# Nanobody design against a HigA2-like helix-turn-helix protein

Target, a HigA2-like helix-turn-helix domain-containing protein (possibly one domain of it): MIIEESTGNVYDDIHSNDADEMLIKAQLAAKIGDVIKRRRLTQVKVAELTGLPQPKVSAMLKGQFRGISESKMLECLAKLGRDVRIVVGPARPRSTPGHVALEING

Starting nanobody, numbered sequentially along the chain: QVQLQESGGGLVQAGGSLRLSCAASGNISSSDPMGWYRQAPGKEREFVAAIISADGTVYADSVKGRFTISRDNAKNTVYLQMNSLKPEDTAVYYCASLNGKYWGQGTQVTVSS

In silico complex, binder last:
Amino acid sequence: MIIEESTGNVYDDIHSNDADEMLIKAQLAAKIGDVIKRRRLTQVKVAELTGLPQPKVSAMLKGQFRGISESKMLECLAKLGRDVRIVVGPARPRSTPGHVALEING
Amino acid sequence: QVQLQESGGGLVQAGGSLRLSCAASGNISSSDPMGWYRQAPGKEREFVAAIISADGTVYADSVKGRFTISRDNAKNTVYLQMNSLKPEDTAVYYCASLNGKYWGQGTQVTVSS
Repeated sequence: MIIEESTGNVYDDIHSNDADEMLIKAQLAAKIGDVIKRRRLTQVKVAELTGLPQPKVSAMLKGQFRGISESKMLECLAKLGRDVRIVVGPARPRSTPGHVALEING
Repeated sequence: QVQLQESGGGLVQAGGSLRLSCAASGNISSSDPMGWYRQAPGKEREFVAAIISADGTVYADSVKGRFTISRDNAKNTVYLQMNSLKPEDTAVYYCASLNGKYWGQGTQVTVSS
């Protein structure tokens, strides 16, 4: 198991522009919804498992997730039984900033 | 694999409307999350809109109220209806499949004053 390093508010904002943040959050929200559907969980049960209040779960699945940190969404996936692994790639050779991306494998 | 093909771009006057289409082919589900992004010359790529579930949509603040993302499952196609277009909306618009990290080749939208 790989332990997530993004904790606290500083780590919740691991990218520098709105497009990358919205892409990752949209991917996470969609995957959370897919897991909920595959497991046939009610939103009440999801709130119990994840610790997110039921209204926040509902809003997130409808696309209202800008106020939910990426770290909280990753935590939700973990509490719903999905392994999350964070991999830091090799250094870029030209002092170019690295790219942060999410890869969904199941 | 998944292939995405955008269409519907073009030249339009400010205040006008365009409808972009993203036809998906290959191994893609009608429930897969899809999105639109855009990139203007010399600028970073910008998120525009995504459809993440049957009734889950999200929009960038800059387009909210003017743009609408929708999906036609029978045609395996995602649309972006763009109303009240502004010169600032000029960009190449890209369709994306958010599960499989697939991107289209883009379609140019140019809004003239």

All structures and effects on binding here are computed, and none has been measured at the bench.

## Step 1: I52L, L98F, N99S

In the binder, CDR2 residue I52 packs against target A26 and F65. In CDR3, L98 rests on target L23 and hydrogen-bonds through its backbone to Q27, while N99 grazes target I104.

Predicted binding verdict for the three mutations: worsened. The variant has no reliable pose, and the loss cannot be assigned to any one change. The starting design remains the parent.

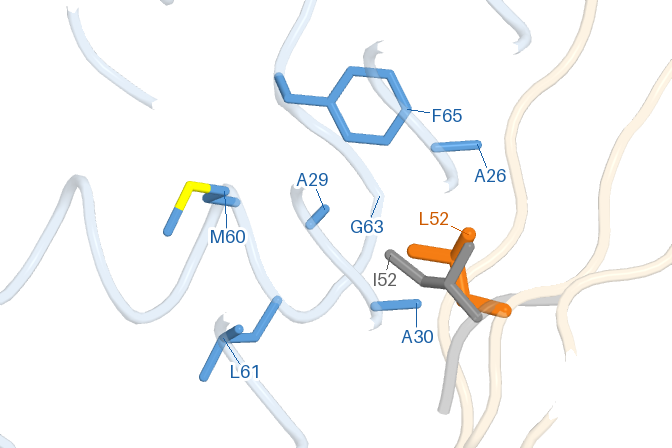
I52L near target A26, A29, A30 and F65, with the old side chain gray, the new one orange and target residues blue. Only one of the repeated predictions is pictured each time, with dashes for its possible hydrogen bonds; the text counts only contacts that most of the models share.

## Step 2: P33I

Binder P33, in CDR1, sits against A30 on a target helix.

With P33I, the binder is predicted to bind far less tightly. No dependable pose emerges. A branched hydrophobic side chain may fit poorly here, and the mutation is dropped.

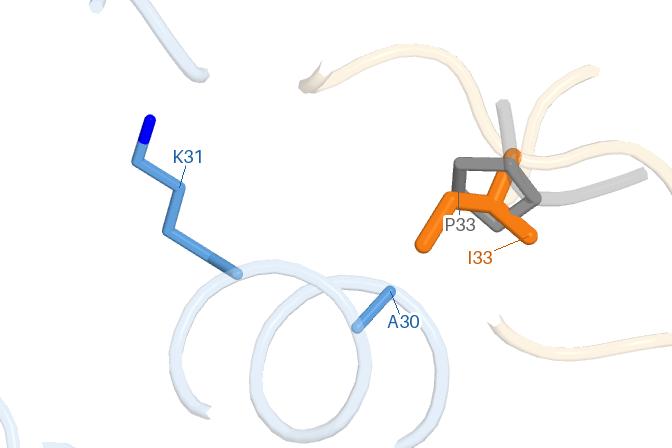
P33I laid onto the parent's pose, beside target A30 and K31.

## Step 3: I52N

This mutation puts a polar amide at binder position 52, where isoleucine covers target A26 and F65.

If I52N is introduced, the target is expected to find the binder a much looser partner. Its placement becomes uncertain, probably because this greasy patch offers asparagine few hydrogen bonds in exchange for lost water. I52 stays.

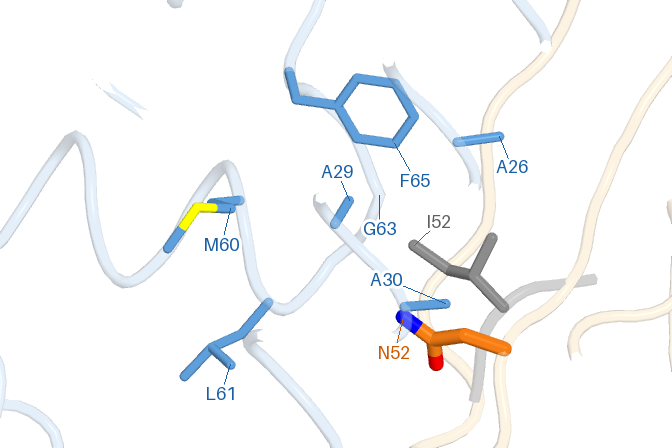
I52N with target A26, A29, A30, L61 and F65.

## Step 4: P33E

Glutamate replaces the binder's CDR1 proline, which leans on target A30.

The predicted verdict on P33E is improved binding, and this variant becomes the parent. E33 only brushes A30, but the pose shifts. Binder F47 gains packing on target L23, I52 on A30, and D55 on K62. Binder Y37 leaves target A19, I52 leaves F65, and E44 loses its hydrogen bond to N17. The benefit likely comes from this reseating more than from glutamate's own contact.

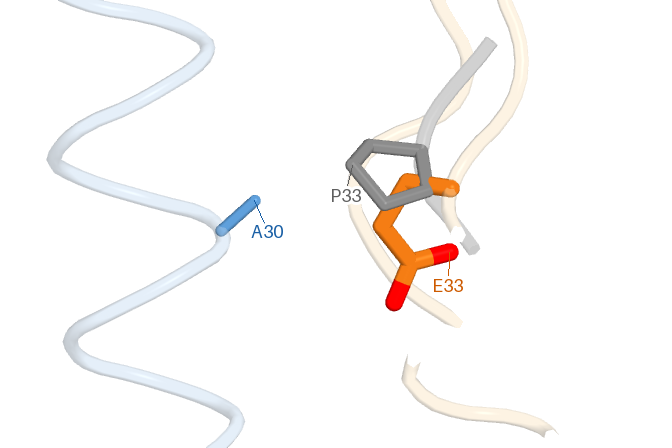
P33E beside target A30.

## Step 5: G56Q

Binder G56, in CDR2, makes light contact with target L61 and K62.

With G56Q, modelled binding is much weaker, and the variant is discarded. It finds no convincing pose. The loop may lack room for a side chain or need a backbone shape that favors glycine.

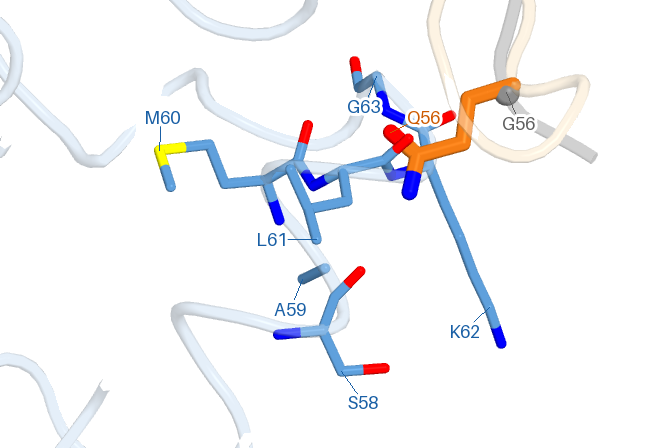
G56Q laid onto the parent's pose, near target L61, K62 and G63.

## Step 6: D55N

Binder D55, in CDR2, packs against target K62. Asparagine has a similar shape without the charge.

D55N is predicted to give the target a looser partner. N55 hardly reaches K62, suggesting that the negative charge helps hold the loop near the lysine. D55 is kept.

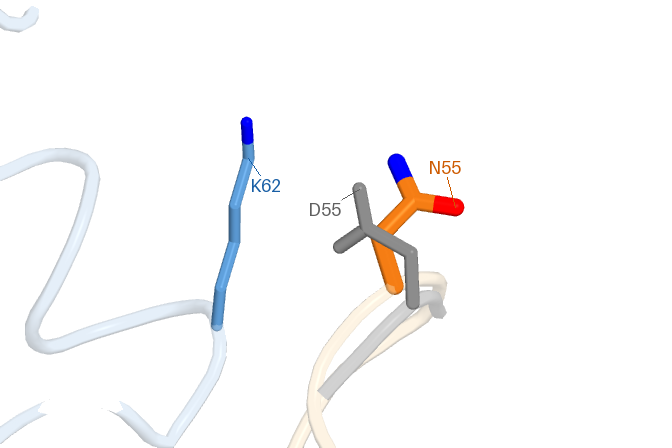
D55N beside target K62.

## Step 7: K101P

Binder K101, in CDR3, forms a salt bridge with target E103 in the starting design but has no persistent contact in the current parent.

Computed verdict for K101P: binding is greatly worsened, so K101 stays. The pose is unreliable. Contacts do not explain this, though proline could distort the CDR3 backbone.

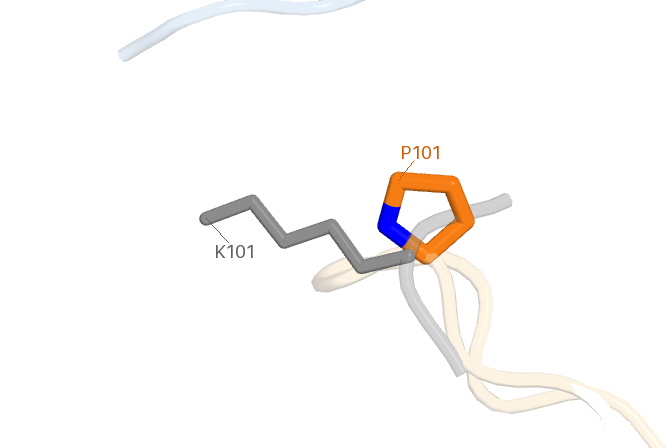
K101P laid onto the parent's pose, with no target residue close enough to draw.

## Step 8: G56A

Alanine adds just a methyl group to binder G56, which skims target L61 and K62.

With G56A, the binder is expected to hold the target far less tightly, and the parent stands. No clear pose is found. Since alanine and glutamine both fare badly, the position seems to need glycine's flexibility or lack of bulk.

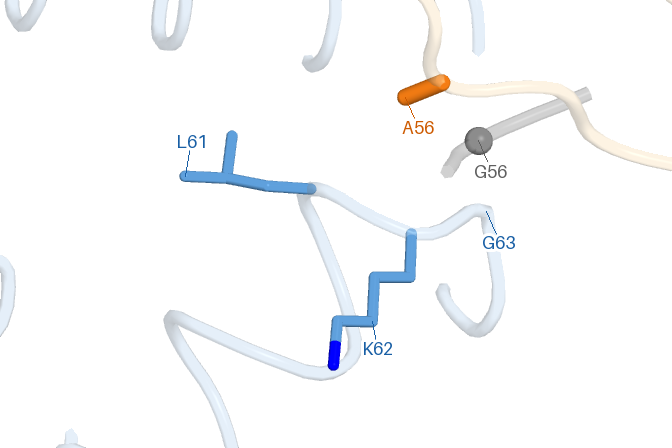
G56A near target L61, K62 and G63.

## Step 9: I52M, Y59V, L98A

Binder I52 now packs on target A26 and A30, and Y59 lightly touches M22. Binder L98 lies against target A26 and Q27, with its backbone hydrogen bond to Q27.

If all three mutations go in, the target is predicted to find a much looser partner. The variant cannot be placed with confidence and is dropped. Lost hydrophobic packing is plausible, but no single mutation is isolated.

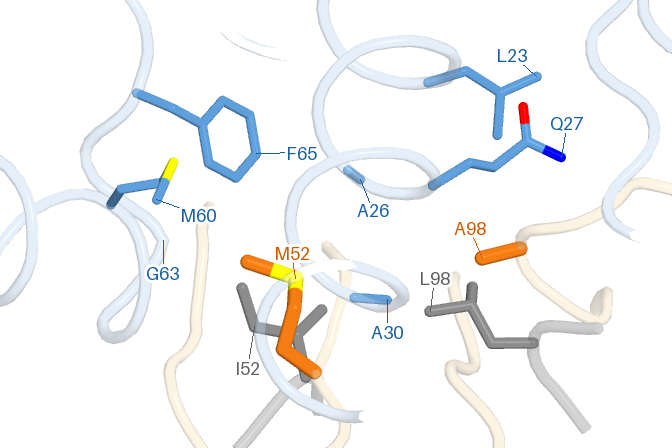
I52M and L98A with target L23, A26, Q27, A30 and F65.

## Step 10: T57I

Binder T57, in CDR2, forms a backbone-to-backbone hydrogen bond with target K62.

The modelled verdict on T57I is far weaker binding, so T57 stays. No trustworthy pose remains. Isoleucine has the same backbone groups, so the contact alone does not explain this; threonine's hydroxyl or smaller size may help shape the loop.

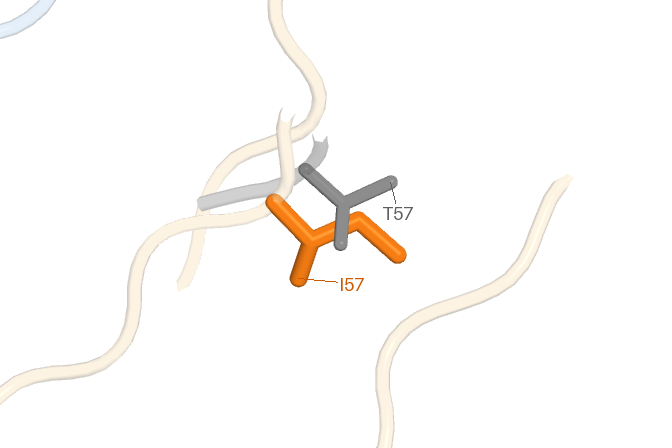
T57I, with no target residue near enough to draw.

## Step 11: N99D

Binder N99, in CDR3, has no lasting contact with the target in this parent.

With N99D, predicted binding is much less tight, and the mutation is set aside. D99 makes no lasting contact either, leaving the loss unexplained by the interface.

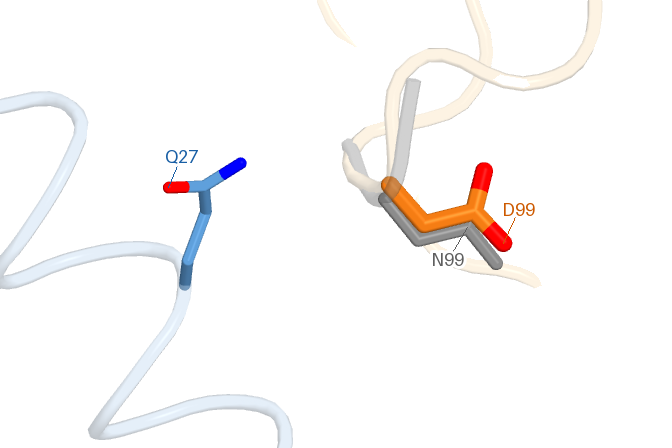
N99D near target Q27.

## Step 12: D55E

This mutation lengthens binder D55, which packs on target K62, while keeping its charge.

D55E is expected to make the binder a much looser partner. E55 packs on K62 and forms a salt bridge with it, but binder T57 loses its backbone bond to K62, and F47 loses contact with target A19. The longer side chain may reach the lysine at the cost of displacing the binder. D55 is retained.

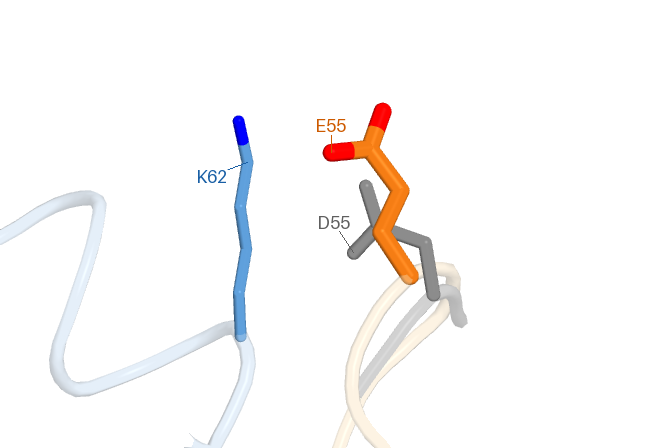
D55E beside target K62.

## Step 13: S53N

Binder S53, in CDR2, hydrogen-bonds to the backbone of target L61.

Predicted binding verdict for S53N: improved, making this the new parent. N53 bonds to the backbones of both A29 and L61 on the target. Binder E33 gains packing on target A30, while D55 loses its packing on K62. The amide's reach probably helps by tying together separate helical segments of the target.

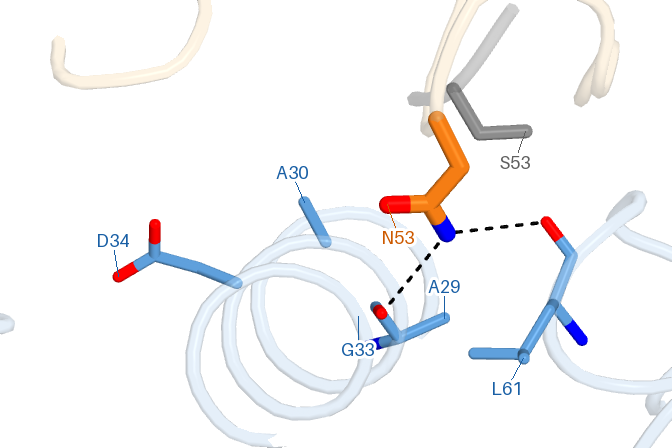
S53N with target A29, A30, G33, D34 and L61.

## Step 14: N53I, D55E, T57N

In the parent's CDR2, N53 bonds to the backbones of target A29 and L61, D55 forms a salt bridge with K62, and T57 pairs with the K62 backbone.

With these mutations, the binder is modelled to bind far less tightly, and the parent is unchanged. The pose is undefined. Isoleucine cannot make asparagine's side-chain hydrogen bonds, and D55E was unfavorable alone, but their shares of the loss are unknown.

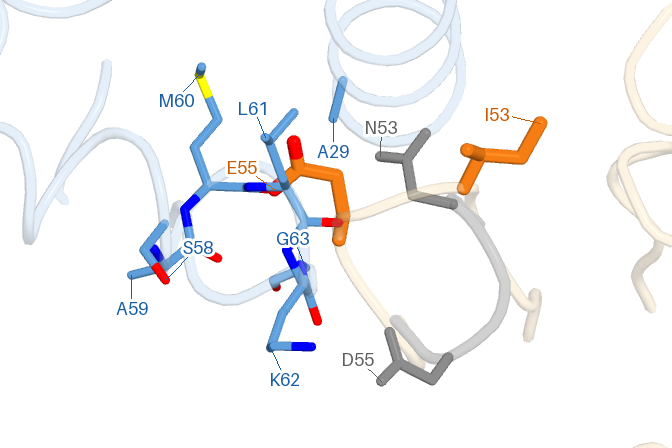
D55E and N53I laid onto the parent's pose, near target A29, L61 and K62.

## Step 15: E33Y, V58L, L98S

Binder E33 packs on target A30, and V58 in CDR2 nestles against M22, A26 and F65. Binder L98 covers target L23, A26 and Q27 and keeps its backbone bond to Q27.

If this set is introduced, the target is predicted to find a far looser partner, so it is not kept. No credible pose results. Crowding at 33 or 58 and lost hydrophobic cover at 98 could each contribute.

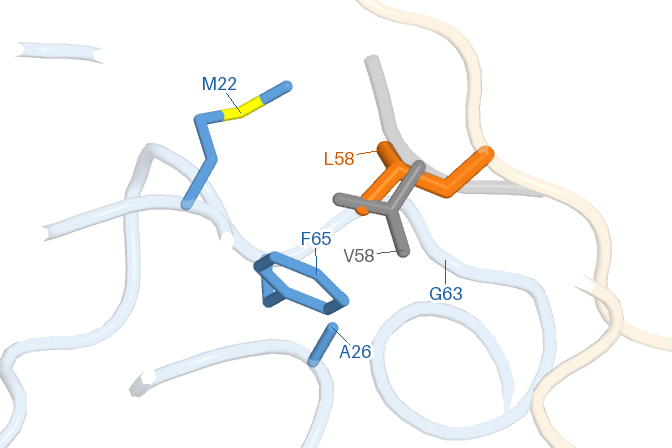
V58L with target M22, A26, G63 and F65.

## Step 16: D32E, E33P, A54E

Binder E33 packs on target A30. Neither D32 in CDR1 nor A54 in CDR2 touches the target consistently.

The computed verdict on this combination is improved binding, and all three mutations are carried forward. The restored P33 packs on A30, and binder I52 gains packing on target A29. E32 and E54 make no steady contacts. Better seating of the loops is possible, but no single mutation can take the credit.

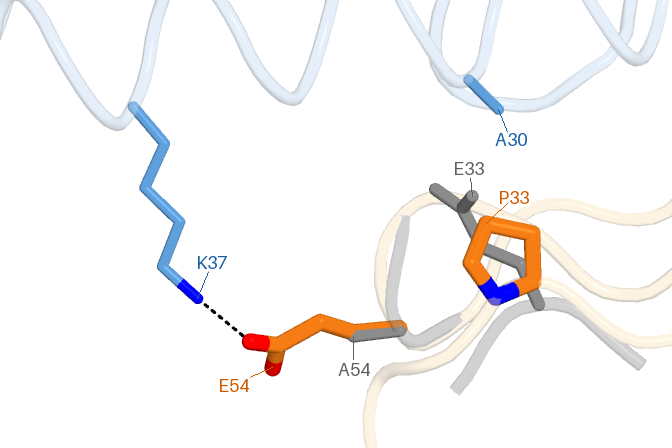
E33P and A54E near target A30 and K37.

## The resulting design

The best design comes from step 16: QVQLQESGGGLVQAGGSLRLSCAASGNISSSEPMGWYRQAPGKEREFVAAIINEDGTVYADSVKGRFTISRDNAKNTVYLQMNSLKPEDTAVYYCASLNGKYWGQGTQVTVSS

It differs from the start by D32E, S53N and A54E, with position 33 back to proline. It has a confidently modelled interface and is predicted to bind far better than the starting nanobody.

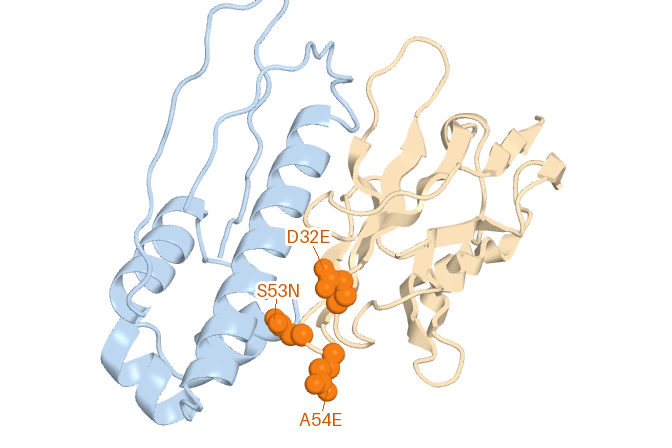
The final complex, with the target pale blue, the binder pale orange and side chains that differ from the start as orange spheres.

## What this target wants from a binder

The predictions favor hydrophobic cover over the target's helical face from A19 to A30. Binder Y37, F47 and A60 cover the A19, M22 and L23 end. V58 meets target M22, A26 and F65, L98 meets L23, A26 and Q27, and I52 meets A29 and A30. At binder position 33, proline or glutamate suits A30, depending on the surrounding sequence.

Polar contacts frame this patch. The models favor binder N53 bridging the target's A29 and L61 backbones, with backbone bonds from T57 to target K62 and from L98 to Q27. In the framework, binder S62 bonds to target H15, and D61 bonds through its backbone to target D18, although their like charges sit close.

In the binder, the predictions favor keeping aspartate at 55, glycine at 56 and threonine at 57. They argue against isoleucine at 33, asparagine at 52, aspartate at 99 and proline at 101, and against gaining a salt bridge at the expense of backbone pairing and hydrophobic packing.